Side-chain replacements in a nanobody against a LytTR-type domain

The target was an HTH LytTR-type domain-containing protein from Burkholderiales.

Target sequence: MQRLHGTISPAQAASNAPIRILQASVGNQLHMVPVQDVVYFEAADKYVRVLTANHEYLLRTPLKELLLQLDAQEFWQIHRGTVVRSGSIAQTQRDDTGRLTLTLRERPEKLAVSRLYASRFKPM

Starting nanobody, numbered sequentially along the chain: QLQLVESGGGLVQAGGSMRLSCAASGSISGKLMGWHRQAPGKQRELVAAIFGGGTDYDDSVKGRFTISRDNTKNTVYLQMNSLKVEDTAVYYCARIKTASVPDSYWGQGTQVTVSS

Every structure and effect on binding described here was computed, not measured.

Variant 1. Gly53His+Ile96Asn changed the nanobody's CDR2, where Gly53 grazed target Val26 and Glu56, and its CDR3, where Ile96 rested against target Asp45. Predicted binding was weaker than for the starting design, which remained the current lead. No reliable pose emerged to show which replacement was responsible.

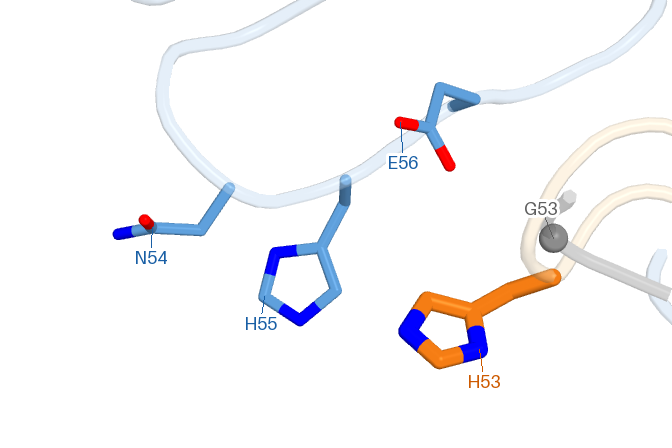
Gly53His beside target Asn54, His55 and Glu56, with the old residue in gray, the new one in orange and target residues in blue. Dashes in these pictures mark polar contacts in a single prediction; the text follows the consensus of the predictions, so the two can differ.

Variant 2. Ala49Gly removed a CDR2 methyl group that lay against target Tyr47. The replacement was predicted to be damaging. The pose was uncertain, but glycine may have sacrificed a small nonpolar contact or loosened the backbone.

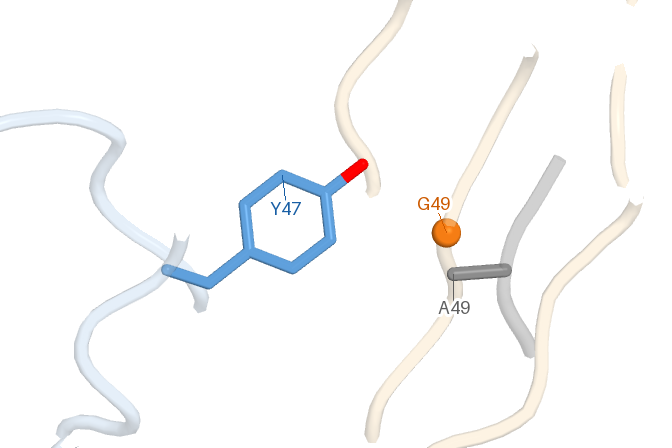
Ala49Gly with target Tyr47.

Variant 3. Thr55Val+Asp56Thr+Asp58Glu+Ala99Glu altered CDR2 and CDR3. Thr55 and Asp58 had skimmed target Gly27 and Arg60, respectively. Asp56 had packed and hydrogen-bonded with target Tyr47 and formed a salt bridge to Arg60, while Ala99 had sat against target Glu42 and Gly81, its backbone bonding to Glu42 and Ala43. Predicted binding was much weaker. No dependable pose was found, although placing a glutamate beside target Glu42 could have caused repulsion.

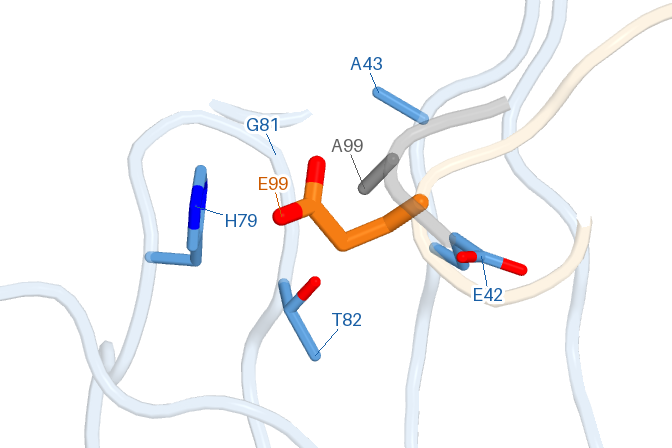
Ala99Glu among target Glu42, Ala43, His79, Gly81 and Thr82.

Variant 4. Asp56Ile+Ala99His again replaced the aspartate bonded to target Tyr47 and Arg60 and the alanine beside target Glu42. This variant was far less likely to bind, by the model. Histidine may have fitted poorly at position 99, but without a trustworthy pose or separate replacements the cause stayed open.

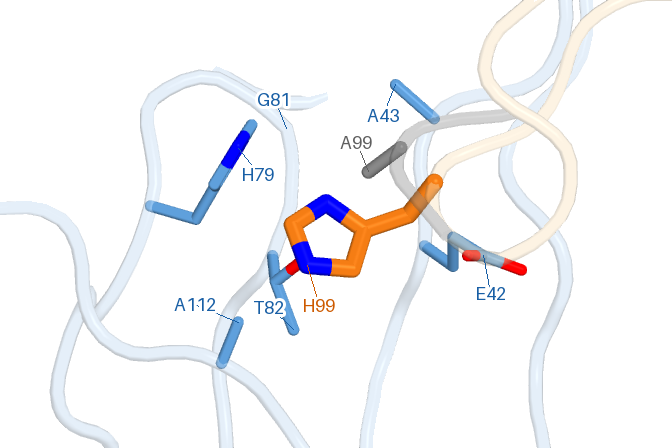
Ala99His, laid onto the earlier design's pose, with target Glu42, Ala43, His79, Gly81, Thr82 and Ala112.

Variant 5. Ala49Ile+Phe51Leu+Gly53Lys+Tyr57Gln reworked CDR2. Ala49 had touched target Tyr47, Phe51 had covered the target strand from Glu56 to Leu58, and Gly53 had lain near target Val26. The nanobody's Tyr57 had hydrogen-bonded through its backbone to target Arg60. Together the replacements were expected to hurt. The complex could not be placed reliably, leaving loss of the Phe51 ring as one possible cause.

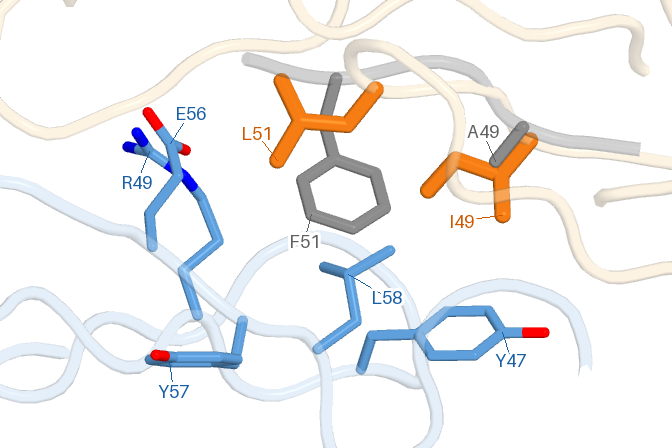
Phe51Leu and Ala49Ile with target Tyr47, Arg49, Glu56, Tyr57 and Leu58.

Variant 6. Ile96Lys put a positive charge on the CDR3 residue that leaned against target Asp45. Predicted binding weakened, and no pose was secure enough to explain why. A neighboring acid does not guarantee a useful salt bridge, and the branched, nonpolar isoleucine may have supported the loop.

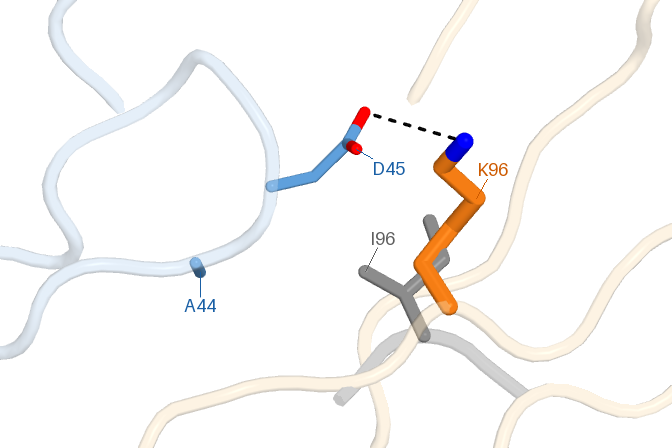
Ile96Lys next to target Ala44 and Asp45.

Variant 7. Phe51Met+Gly52Arg+Thr98Phe+Ala99Tyr changed the ring over target Leu58, a glycine just reaching target Glu56, and two CDR3 residues hydrogen-bonded to target Glu42. The combination was predicted to be severely damaging. It gave no convincing pose, but three much larger side chains could have crowded the interface.

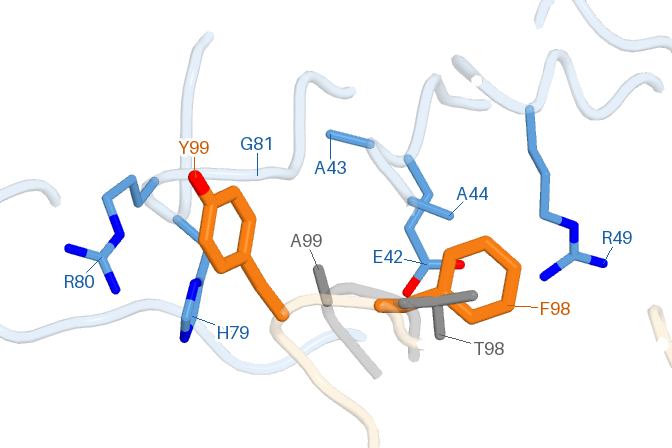
Ala99Tyr and Thr98Phe with target Glu42, Ala43, Ala44, Arg49, His79, Arg80 and Gly81.

Variant 8. Gly53Glu+Ala99Asn+Ser100His+Ser104Thr replaced the glycine near target Val26, two CDR3 residues bonded to target Glu42, and a serine without lasting target contact. The modelled interface improved, and this variant became the current lead. Glu53 packed against target Val26 and His55 and hydrogen-bonded to His55 and the Glu56 backbone. Asn99 bonded to target Thr82, His100 kept a bond to Glu42, and Thr104 stayed free. Leu32 gained contact with target Leu58, and Phe51 with target Arg49 and Leu51, although Thr98 let go of Glu42. The new polar contacts plausibly helped, but no replacement could be credited alone.

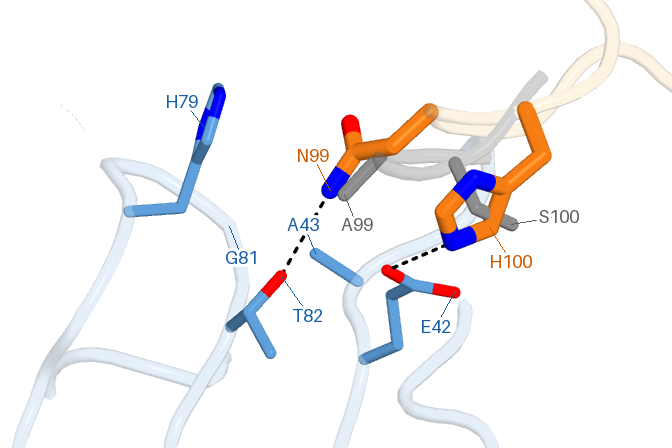
Ala99Asn and Ser100His with target Glu42, Ala43, His79, Gly81 and Thr82.

Variant 9. Gly30Arg+Leu32Phe+Phe51Val+Asn99Ser spanned all three CDRs. In CDR1, Gly30 had brushed target Arg49 and Leu32 had met Leu58. Phe51 had covered target Arg49, Leu51, Glu56 and Leu58, and Asn99 had bonded to Thr82. Predicted binding was weaker than the current lead's. Phe32 reached target Ala44 and Tyr47, but Val51 lost target Leu51, Ser99 bonded to Glu42 instead of Thr82, and Arg30 approached target Arg107. Lost contacts and charge repulsion may have outweighed the gains.

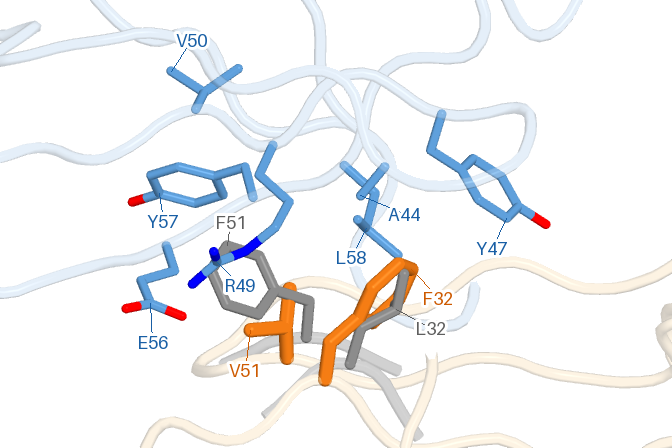
Phe51Val and Leu32Phe with target Ala44, Tyr47, Arg49, Val50, Glu56, Tyr57 and Leu58.

Variant 10. Phe51Trp enlarged the ring lying across target Arg49, Leu51, Glu56 and Leu58. The modelled interface deteriorated. Tryptophan reached target Glu42, Ala43 and Ala44 but left Leu51 and Glu56, and the nanobody's Leu32, Leu46 and Glu53 each lost packing. The larger ring probably unsettled the surrounding fit.

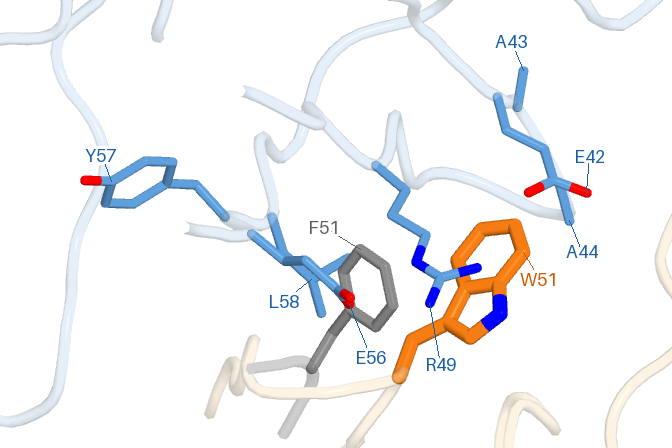
Phe51Trp with target Glu42, Ala43, Ala44, Arg49, Glu56, Tyr57 and Leu58.

Variant 11. Gly54Phe added a side chain where CDR2 made a backbone-to-backbone hydrogen bond with target Glu56. By the model, binding became far less likely. No reliable pose remained, but such close backbone pairing may need glycine's small size or flexibility.

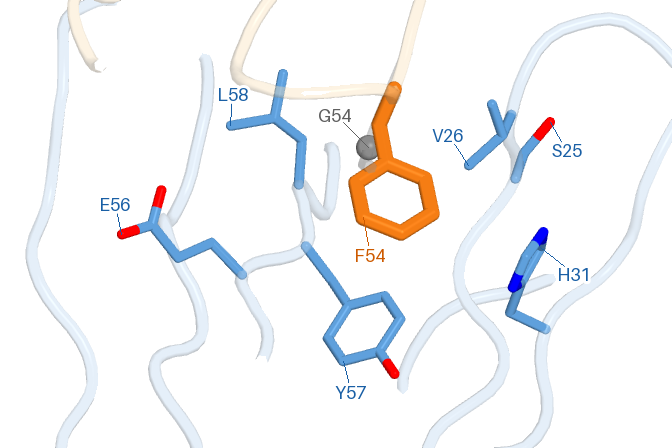
Gly54Phe with target Ser25, Val26, His31, Glu56, Tyr57 and Leu58.

Variant 12. Glu53Tyr exchanged the CDR2 glutamate that engaged target Val26, His55 and Glu56. This was expected to hurt. Tyrosine kept most contacts and added packing against target Tyr57, but lost the side-chain hydrogen bond to the Glu56 backbone. That bond may have been worth more than the added surface.

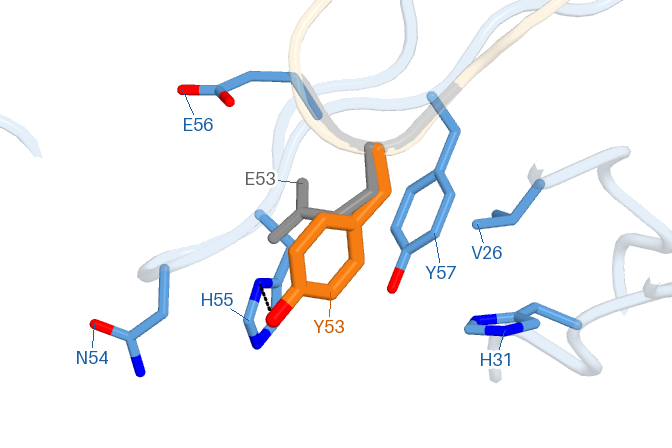
Glu53Tyr with target Val26, His31, Asn54, His55, Glu56 and Tyr57.

Variant 13. Phe51His placed a smaller, polar ring on the patch containing target Leu51 and Leu58. Predicted binding was weaker. Histidine kept the same packing partners and added hydrogen bonds to target Arg49 and the target Tyr57 backbone, while Glu53 came near the like charge of target Glu56. The new bonds perhaps failed to repay the cost of burying polar atoms beside leucines.

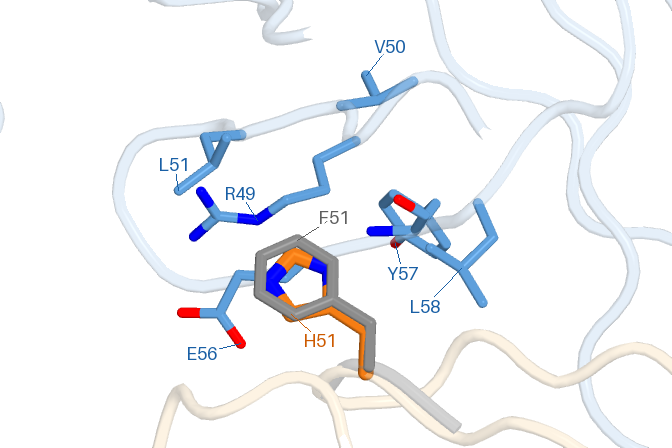
Phe51His with target Arg49, Val50, Leu51, Glu56, Tyr57 and Leu58.

Variant 14. Tyr57Met changed a CDR2 residue whose backbone bonded to target Arg60. The replacement was predicted to be advantageous and joined the current lead. Methionine retained that bond, and framework Asp59 gained a salt bridge to target Arg60. The benefit was probably indirect, with the flexible side chain letting its neighbors settle.

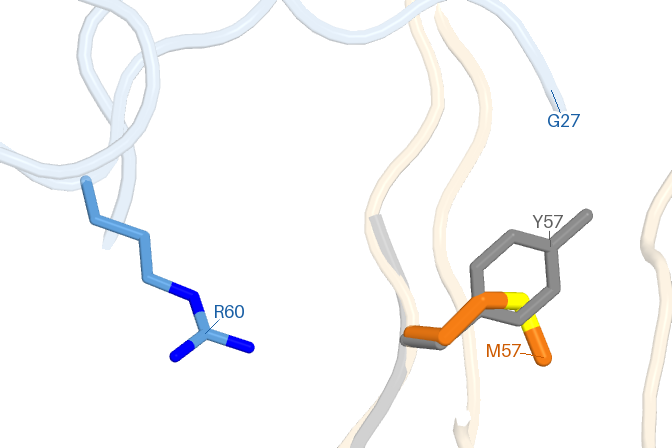
Tyr57Met with target Gly27 and Arg60.

Variant 15. Asp56Gly+Val101Ser removed the CDR2 side chain bonded to target Tyr47 and Arg60 and changed a CDR3 valine with no persistent target contact. Predicted binding was stronger, and both replacements were carried forward. Gly56 only grazed target Tyr47 and Leu58, and Ser101 remained unengaged. Leu32 gained contact with target Arg49, and framework Leu46 with target Asp45 and Lys46, while Ile96, Thr98 and His100 lost contacts. Glycine may have allowed a better overall seating, though its effect was not isolated.

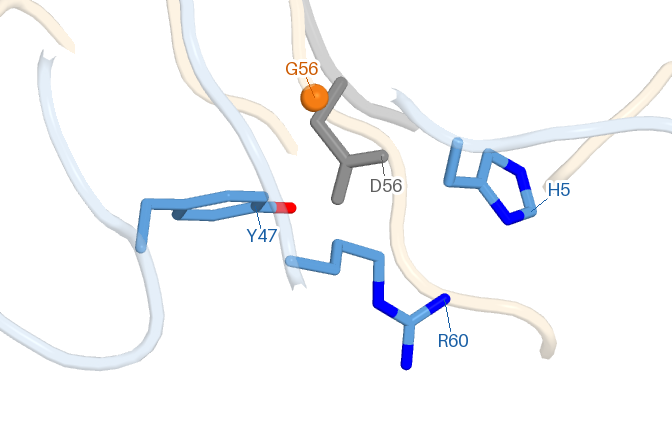
Asp56Gly with target His5, Tyr47 and Arg60.

Variant 16. Phe51Tyr added a hydroxyl to the ring covering target Arg49, Leu51, Glu56 and Leu58. The modelled interface deteriorated relative to the current lead. Tyrosine kept those partners and hydrogen-bonded to target Arg49, but Leu32 lost its contact with that arginine. As with histidine, added polarity seemed a poor trade here.

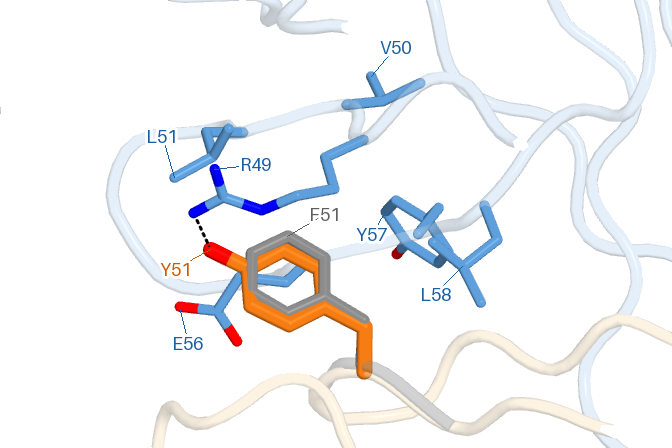
Phe51Tyr with target Arg49, Val50, Leu51, Glu56, Tyr57 and Leu58.

The best design was variant 15, carrying Gly53Glu+Asp56Gly+Tyr57Met+Ala99Asn+Ser100His+Val101Ser+Ser104Thr. Its interface was modelled with confidence, and its predicted binding was much stronger than the starting nanobody's.

Final sequence: QLQLVESGGGLVQAGGSMRLSCAASGSISGKLMGWHRQAPGKQRELVAAIFGEGTGMDDSVKGRFTISRDNTKNTVYLQMNSLKVEDTAVYYCARIKTNHSPDTYWGQGTQVTVSS

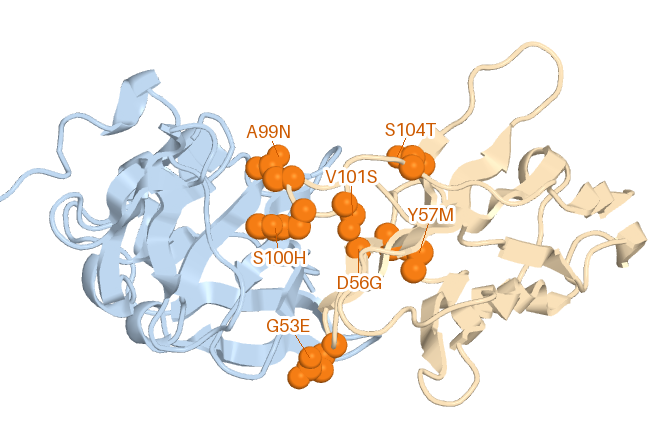
The whole final complex, with the target in pale blue, the nanobody in pale orange and side chains that differ from the start as orange spheres.

Against this target, the predictions favored a CDR2 lying close along the strand around target Glu56. That meant phenylalanine at nanobody position 51 over target Leu51 and Leu58, a hydrogen-bonding glutamate at 53, and glycine at 54 for backbone pairing. Methionine was preferred to tyrosine at 57. Nonpolar Leu32, Leu46 and Ala49 supplied packing around target Tyr47 and Arg49, while acidic Asp58 and Asp59 paired with target Lys46 and Arg60. Gly56, and Asn99 bonding to target Glu42 and Thr82, were supported only in combination with other replacements.

The predictions disfavored larger or more polar rings at 51, tyrosine at 53, bulk at 54, glycine at 49 and lysine at 96. Glutamate and aromatic residues at 99 were also suspect, though never tried alone. Overall, they favored preserving the fit of the whole interface over adding a hydrogen bond or extra packing at one site.